User: The target is a type II toxin-antitoxin system HicA family toxin from a Dehalococcoidia bacterium: MPHSRAFTVLSAALEELGYHEHGESNGVYLLTTYRNVHWVLLEDNENLTIEEQIAALLRQGIEMSALYGAIVRLSEDPGGS

The starting antibody Fv, numbered sequentially along each chain, is: VH: DVQLQESGPSLVKPSQTLSLTCSVTGDSVSKNFWSWIRKFPGNRLEYMGFVTSKGSTEYNPSLKSRISITRDTSKNQYYLDLNSVTTEDTATYYCANFLGDYWGQGTLVTVSA VL: DIVLTQSPATLSVTPGNSVSLSCRASQSIASQLHWYQQKSHESPRLLIKYASTLESGIPSRFSGSGSGTDFTLSINSVETEDFGMYFCQQRYNLNMTFGGGTKLEIK

The predicted pose of the binder on its target:
């Protein structure tokens, strides 16, 4: 099954920020940093807007400027998509 | 409805391994993340660790040398093994899903000579 | 480790009055603070997730607030069924520590 577009964008941004997949349950992905200092859940759900998913990541402790910076950097990569 | 039930011995001798089973109904052990938590006398809760849907584990650092959480997906069960127990491991042990929506009833394990 | 300090340790209240329970984290945990109730002879029951989101089936007299390091569980008009232990838990890192608990008891 293809991932939603919001999930694809946000998972790539989180990967740039050092998060990697640690597990998945029913379309919800556990992403952790090296040494498991921090973790977040990211839901692959086409009914959630990217704004809703960003809000969820921020309340889980992702820093806003870091997240948006990663999104912008990835959109500037001509080989990425 | 998801239901969890702990089972295992209520009495374990010091230096032995404490082994508990969590039987899960209404959900698949292979598709979710599952935790063990314990409550000591005096009402202190301690998160012990969890196992992922891929079988990876994460453990409380204070227990990391002694703890093992494993699964048997064909029986829809997951397990706690805690090695080299002492009387300080006397507690009520709970199984729960990762996010804590569903808990077992808890089982008291006493560690005594 | 992220240490959660709950206060007061014991809170005596007459039914019908309102109370607030405090949980303070040793570092910022954003909104990754979750509240449980545990009554005598029962398993813990999740009340509040993400500091302020009421879990399904929990009465609306329960509410949560806070972000960062300072969190509050409020019970508006305490009922006799509310007496028991209340624990906060952080889920900021994978060592998901609990606070020491607040015992809510009848005055």
């Amino acid at each position: 099954m293809p991932h939603s577009r919001a999930f694809t964008v946000l998972s790539a941004a989180l990967e740039e920020l050092g998060y990697h997949e640690h597990g998945e349950s029913n379309g919800v992905y556990l992403l952790t940093t090296y040494r498991n200092v921090h973790w977040v859940l990211l839901e692959d759900n086409e009914n959630l807007t990217i704004e809703e998913q960003i809000a969820a990541l921020l309340r889980q402790g992702i820093e806003m400027s870091a997240l948006y910076g990663a999104i912008v950097r990835l959109s500037e990569d001509p080989g990425g998509s | 409805d998801v239901q969890l039930q702990e089972s295992g011995p209520s009495l374990v001798k010091p230096s032995q391994t404490l082994s508990l089973t969590c039987s899960v109904t209404g959900d698949s052990v292979s598709k979710n993340f599952w935790s063990w938590i314990r409550k000591f006398p005096g009402n202190r809760l301690e998160y012990m660790g969890f196992v992922t849907s891929k079988g990876s584990t994460e453990y409380n650092p204070s227990l990391k040398s002694r703890i093992s959480i494993t699964r048997d997906t064909s029986k829809n069960q997951y397990y706690l093994d805690l090695n080299s127990v002492t009387t300080e491991d006397t507690a009520t042990y709970y199984c729960a899903n990762f996010l804590g929506d569903y808990w077992g009833q808890g089982t008291l394990v006493t560690v005594s000579a | 480790d992220i240490v959660l300090t709950q206060s007061p340790a014991t809170l005596s209240v007459t039914p019908g009055n309102s109370v607030s329970l405090s949980c303070r984290a040793s570092q910022s945990i954003a909104s990754q603070l979750h509240w449980y109730q545990q009554k005598s002879h029962e398993s813990p029951r999740l009340l509040i997730k993400y500091a302020s989101t009421l879990e399904s089936g929990i009465p609306s007299r329960f509410s949560g607030s806070g972000s960062g390091t300072d969190f509050t569980l409020s019970i508006n008009s305490v009922e006799t069924e509310d007496f028991g232990m209340y624990f906060c838990q952080q889920r900021y890192n994978l060592n998901m520590t609990f606070g020491g608990g607040t015992k809510l008891e009848i005055k």

Every structure and binding effect discussed here is a computed prediction, not a measurement.

VH F33 in CDR-H1 rests against target G23, E24 and L30, while VH E58 in CDR-H2 hydrogen-bonds to target H22 and N36. Would VH F33Y/E58T be preferred over the starting design, our reference?

Expert: No, the reference is predicted to bind far better. The mutant has no reliable docked structure, so there are no new contacts to read. The added hydroxyl may crowd the target, or threonine may be too short for the glutamate's hydrogen bonds, but the two effects can't be separated.

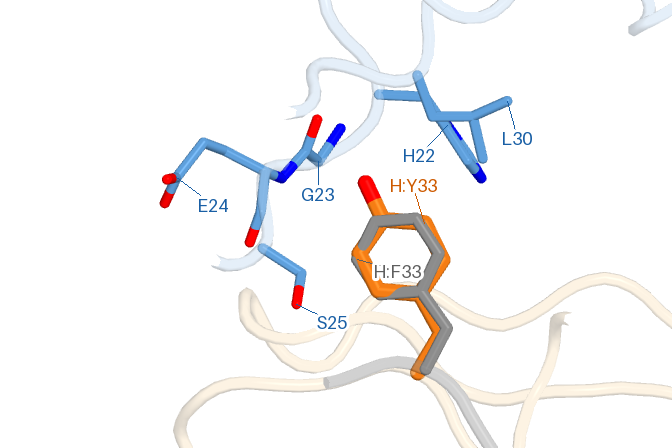
VH F33Y is shown near target H22, G23, E24, S25 and L30, with the old side chain gray, the new one orange and the target's residues blue. Here and below, any dashes link polar atoms that lie close in one sampled model; some don't hold up in repeat predictions, and the text doesn't count them.

User: Could VH F33I, replacing that same ring over target G23, E24 and L30, boost predicted binding?

Expert: No, it is predicted to reduce binding. Isoleucine keeps L30 but loses G23 and E24. New contacts elsewhere, including a hydrogen bond from VH N32 to target N26, don't compensate. Glycine leaves the target's backbone exposed, and a flat ring probably covers it better than a branched chain.

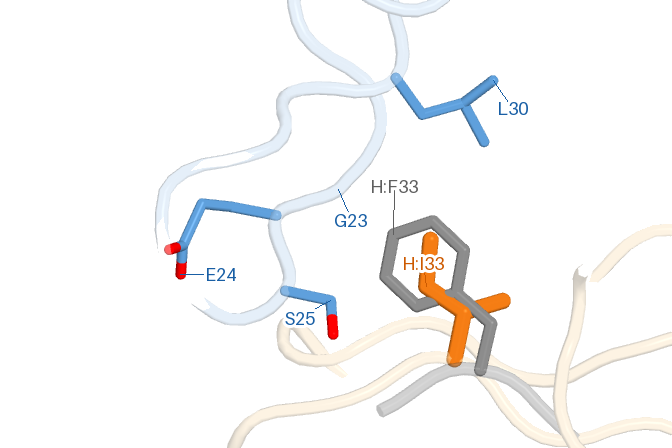
VH F33I is shown beside target G23, E24, S25 and L30.

User: VH T52 in CDR-H2 only grazes target H22, and VL Y50 in CDR-L2 lies against target R59. Is VH T52D/VL Y50Q a stronger binder?

Expert: Yes, it is predicted to be stronger and becomes the reference. VH D52 hydrogen-bonds to and presses against target H22, which VH F50 now touches too. VL Q50 only brushes target R59 and Q60, and VH L99 loses target L41. A carboxylate is a good partner for histidine and may explain the gain, though neither swap is tested alone.

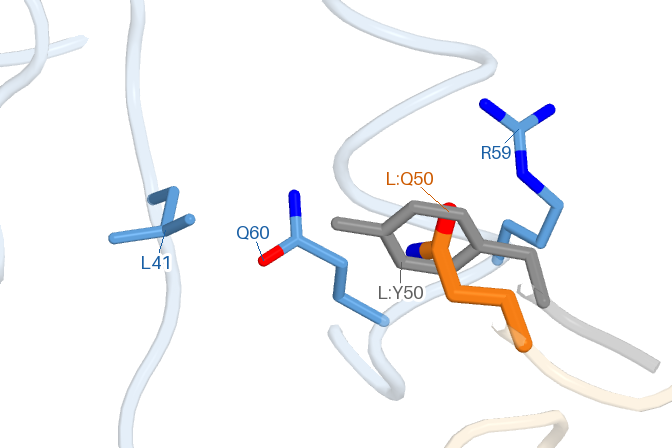
VL Y50Q is shown with target L41, R59 and Q60.

User: VH E58 lies against target H22 and hydrogen-bonds to it and to N36. Would VH E58D be preferred over the new reference?

Expert: No, neither is predicted to bind better, so the reference stays. Aspartate keeps the charge but is one carbon shorter and hardly reaches either residue. The contacts don't explain why losing those bonds costs so little.

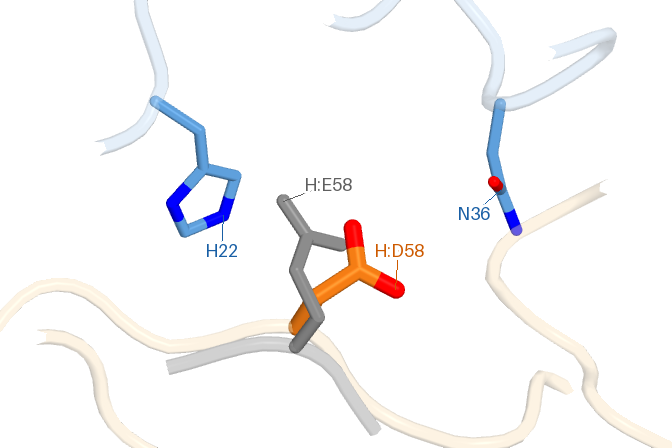
VH E58D is shown with target H22 and N36.

User: VL Y92 in CDR-L3 leans on target H38, and its backbone hydrogen-bonds to that of target W39. Could VL Y92V raise the computed affinity?

Expert: No, it is expected to reduce binding sharply, and no dependable complex emerges. Valine can't offer histidine a broad aromatic face, so the ring probably helps hold this loop against the target.

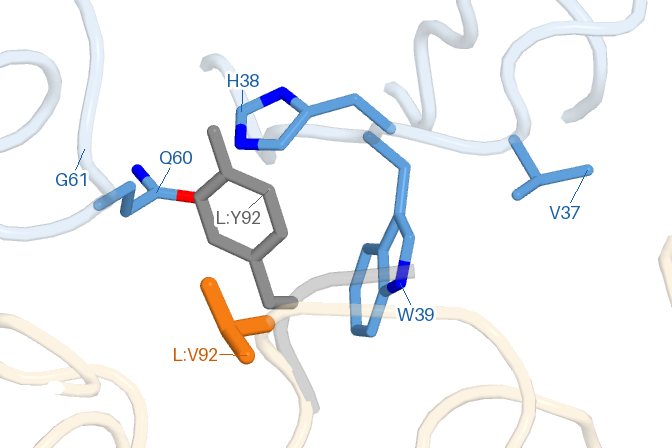
VL Y92V is shown with target V37, H38, W39, Q60 and G61.

User: VH D52 hydrogen-bonds to target H22, and VH F98 in CDR-H3 touches target L30 and W39. Is VH D52W/F98V a stronger binder?

Expert: No, it is predicted to be far weaker. Tryptophan spreads over target H22, G23 and L30 without the hydrogen bond, while valine scarcely reaches W39. VH F33 loses target G23, VH F50 loses H22, and the salt bridge from VH K54 to target E21 disappears. The bulky indole may displace its neighbors, and valine may leave a gap.

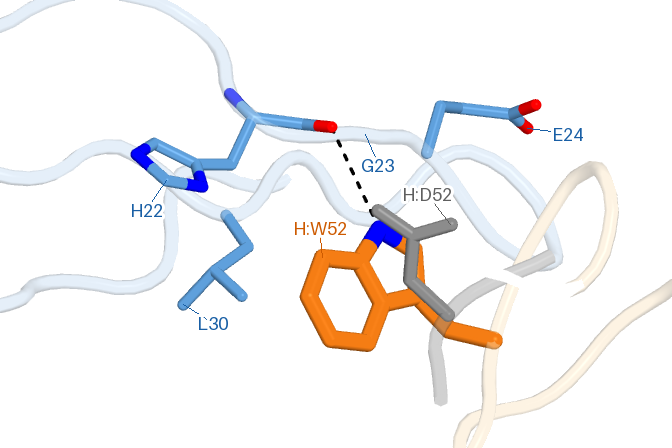
VH D52W is shown with target H22, G23, E24 and L30.

User: VL A30 in CDR-L1 lightly brushes target R59, Q60 and G61. Would VL A30P be preferred for engaging the target?

Expert: No, the reference is expected to bind far better. Proline settles against target G61, but neighboring VL S31 loses its backbone hydrogen bond to target R59. Proline restricts the backbone, so it probably bends the loop away from that pairing.

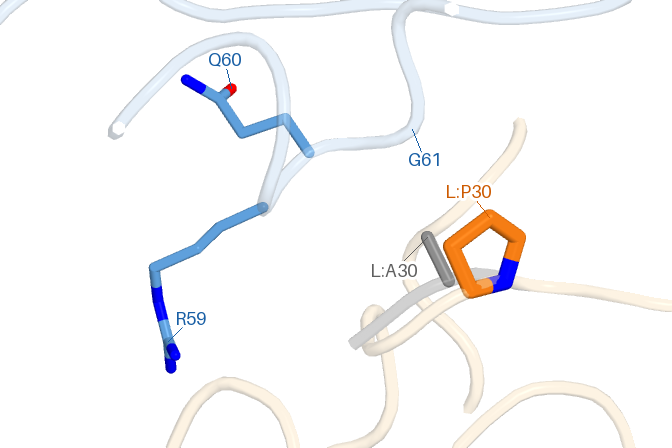
VL A30P is shown with target R59, Q60 and G61.

User: In the same loop, VL Q32 sits against target Q60. Could VL Q32Y boost modelled binding?

Expert: No, it is predicted to weaken binding greatly. The mutant's placement on the target is uncertain, so any reason is tentative. A rigid ring may not fit where flexible glutamine meets the end of the target's helix.

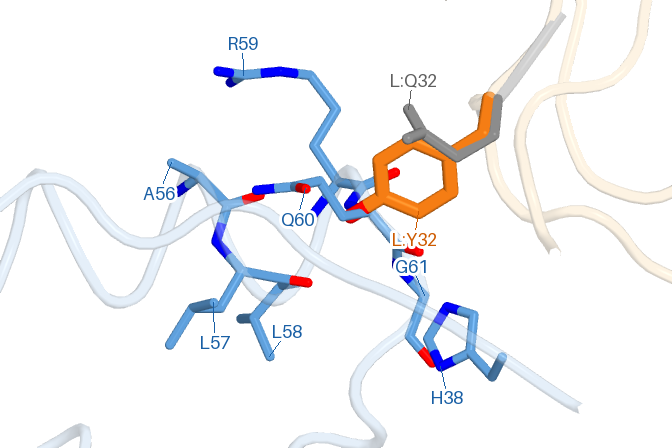
VL Q32Y is laid onto the reference's pose, near target H38, R59, Q60 and G61.

User: In CDR-H2, VH F50 touches target H22 and L30, and VH S53 hydrogen-bonds to the backbone of target E24. Is VH F50Q/S53N a stronger binder?

Expert: No, it is predicted to be weaker. Asparagine keeps the hydrogen bond and adds packing on E24, but glutamine makes no lasting contact. VH E58 also slips off target H22 toward N36, and VH F33 loses target S25. Removing hydrophobic cover from L30 is a plausible cost, although the pair leaves the cause open.

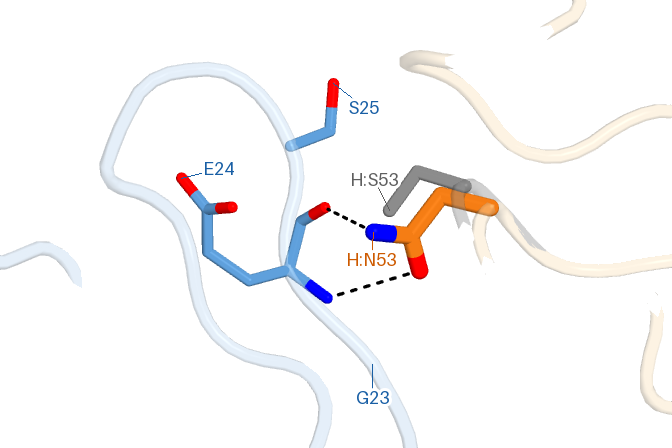
VH S53N is shown with target G23, E24 and S25.

User: In the reference, VH F33 covers target G23, E24, S25 and L30. Would VH F33A be preferred?

Expert: No, the reference is predicted to bind far better. Alanine retains only a faint touch on S25, and VH D52 no longer rests against target H22. Isoleucine kept L30 and cost less, which suggests that both hydrophobic bulk and a flat shape matter here.

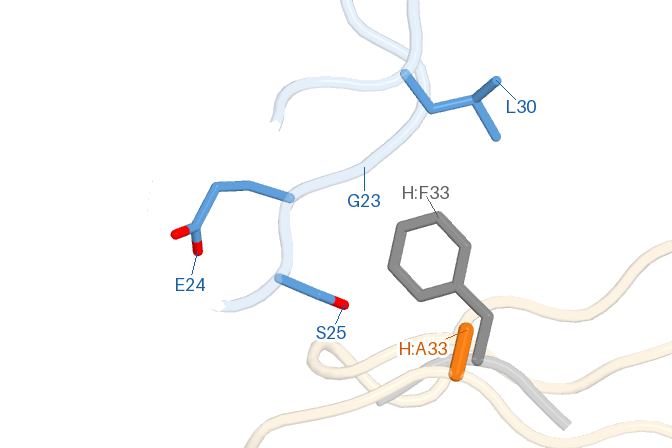
VH F33A is shown with target G23, E24, S25 and L30.

User: VH N32 in CDR-H1 hydrogen-bonds to target S25, and VH E58 to target H22 and N36. Could VH N32D/E58Q improve the predicted affinity?

Expert: No, the computed affinity falls a great deal. Aspartate almost loses touch with S25, and glutamine holds N36 but lets go of H22. A new negative charge near target E24 may be unwelcome. Since VH E58D gives up the H22 bond at little cost, that loss alone is an unlikely explanation.

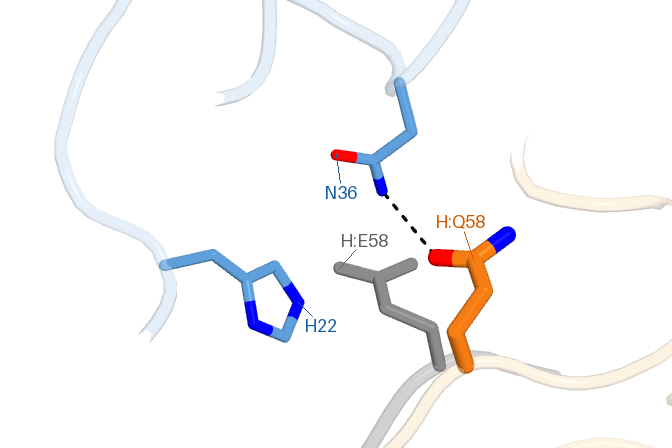
VH E58Q is shown with target H22 and N36.

User: VH S56 in CDR-H2 skims target H22, and VL L94 in CDR-L3 nestles against target N36 and W39. Is VH S56Q/VL L94S a stronger binder?

Expert: No, it is expected to be weaker. Glutamine gains a hydrogen bond to the backbone of H22, and VH F50 reaches W39. Serine still touches W39 but loses N36, and VL N93 loses its backbone hydrogen bond to W39. Leucine may help seat the loop against the tryptophan, though these swaps aren't separated.

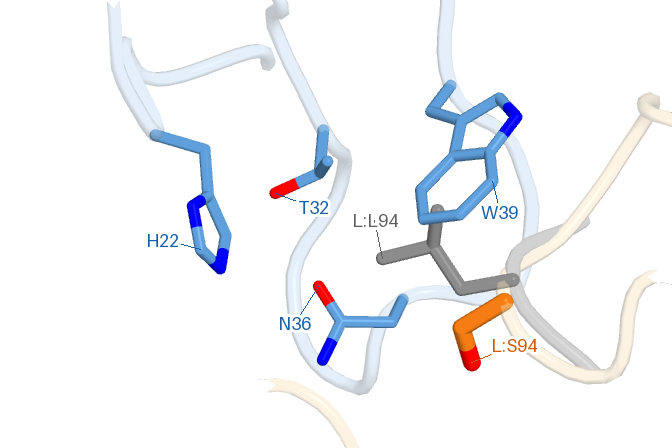
VL L94S is shown with target H22, T32, N36 and W39.

User: VH F98 contacts target L30 and W39, while VL I29 in CDR-L1 has no consistent contact with the target. Would VH F98L/VL I29V be preferred over the reference?

Expert: Yes, it is predicted to bind better and becomes the reference. Leucine keeps W39 but drops L30, and valine stays off the target.

The heavy chain's contacts shift. VH K31 trades its hydrogen bond with target S25 for contact with N26, VH N32 bonds to S25 through the backbone, and VH F33 reaches target V28. VH F50 loses its contact with target H22, and VH D52 its hydrogen bond there. Slightly smaller side chains may let the loops settle better, but neither swap can be credited alone.

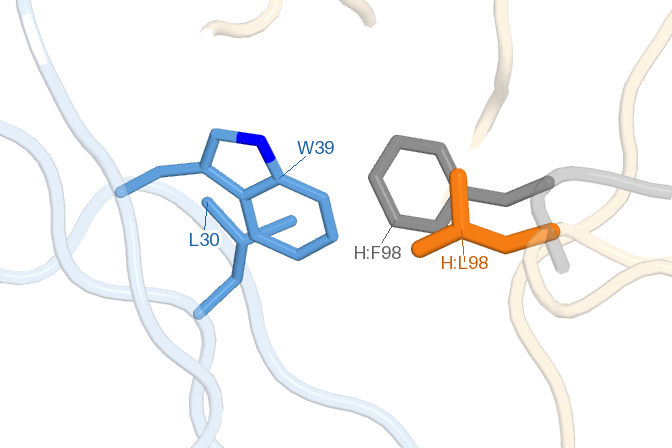
VH F98L is shown with target L30 and W39.

User: VH E58 now hydrogen-bonds only to target H22, and VL Y92 still meets target H38 and the backbone of W39. Could VH E58R/VL Y92N boost predicted binding?

Expert: No, it is predicted to reduce binding severely, and the mutant finds no convincing pose. Arginine reverses the charge beside H22, while asparagine removes the ring beside H38. The earlier VL Y92V result suggests that losing the ring could be enough.

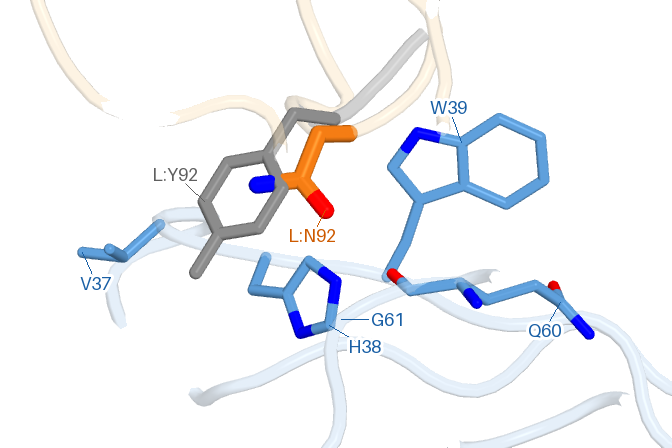
VL Y92N is laid onto the reference's pose, with target V37, H38, W39, Q60 and G61.

User: With VH E58 bonded to target H22 in this reference, is VH E58D a stronger binder here?

Expert: Yes, it is predicted to be stronger and is carried forward. Aspartate both hydrogen-bonds to H22 and lies against it. The same swap was neutral before VH F98L/VL I29V, so the shifted interface may now place the histidine within reach of a shorter, less flexible acid.

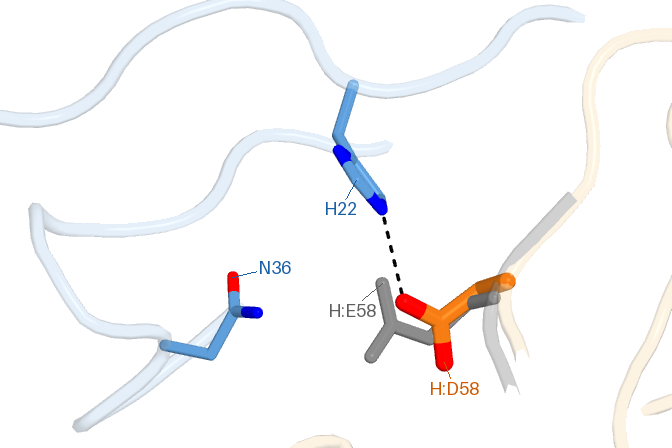
VH E58D in the later background is shown with target H22 and N36.

User: VH F50 rests on target L30, and VL Y92 on target H38 with its backbone bonded to W39. Would VH F50I/VL Y92T be preferred?

Expert: No, the reference is modelled as binding far better. Isoleucine hardly reaches L30, and threonine keeps the backbone bond but loses H38. New contacts from VH D52 to target G23 and from VL R91 to W39 don't make up for it. Both swaps remove rings, so either may contribute, and the backbone bond alone appears insufficient.

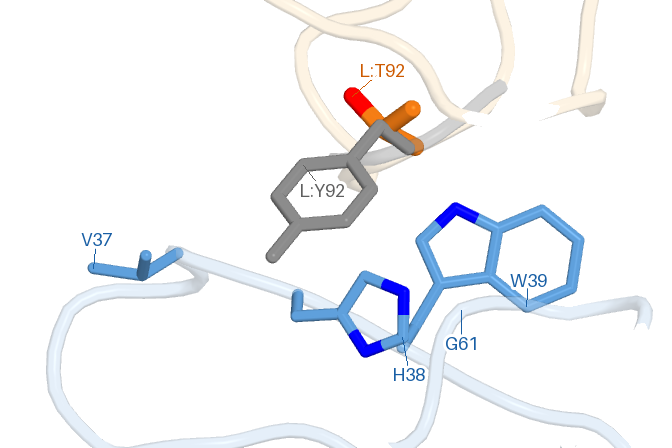
VL Y92T is shown with target V37, H38, W39 and G61.

User: VH D52 now lies against target E24 and hydrogen-bonds to its backbone. Could VH D52S boost computed binding?

Expert: No, it is expected to reduce binding. Serine only grazes target E24 and S25, although VH S53 gains a hydrogen bond to S25. Aspartate probably has the reach to accept a backbone hydrogen bond that serine misses.

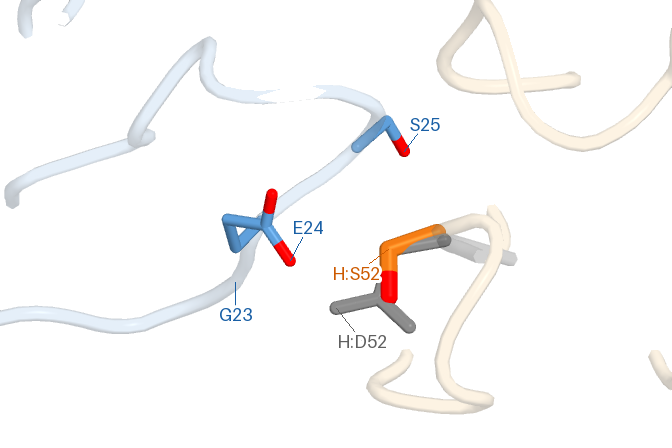
VH D52S is shown with target G23, E24 and S25.

User: Which design comes out best overall, and what does this target want from a binder?

Expert: The best carries VH T52D/E58D/F98L and VL I29V/Y50Q. It is predicted to bind far better than the start, with a confidently modelled interface. Its sequence is: VH: DVQLQESGPSLVKPSQTLSLTCSVTGDSVSKNFWSWIRKFPGNRLEYMGFVDSKGSTDYNPSLKSRISITRDTSKNQYYLDLNSVTTEDTATYYCANLLGDYWGQGTLVTVSA VL: DIVLTQSPATLSVTPGNSVSLSCRASQSVASQLHWYQQKSHESPRLLIKQASTLESGIPSRFSGSGSGTDFTLSINSVETEDFGMYFCQQRYNLNMTFGGGTKLEIK

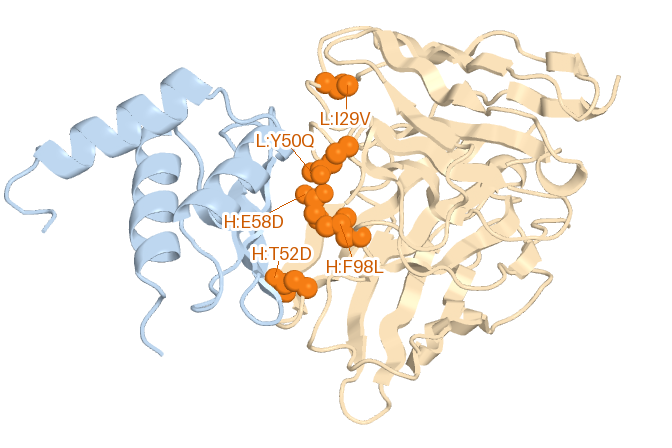
The final complex is shown with the target pale blue, the binder pale orange and the side chains that differ from the start as orange spheres.

The predictions favor aromatic side chains at VH F33, covering target G23 to S25, V28 and L30, and at VL Y92, against target H38. Single swaps support both. Paired swaps hint at keeping VH F50 on target L30, and leucines at VH 98 and VL 94 against target W39, which also takes backbone hydrogen bonds from VL R91, Y92 and N93.

Along the target's H22 to S25 strand, they favor short polar side chains: VH D52 and S53 bonding to the backbone of target E24, and VH D58 meeting target H22, a gain that depends on the surrounding swaps. VH K54 adds a salt bridge to target E24. At the target's helix, the favored design has glutamines at VL 32 and 50 against target Q60 and R59.

The predictions argue against shrinking the rings at VH 33 and VL 92, shortening VH D52 to serine, and putting proline at VL 30 or tyrosine at VL 32.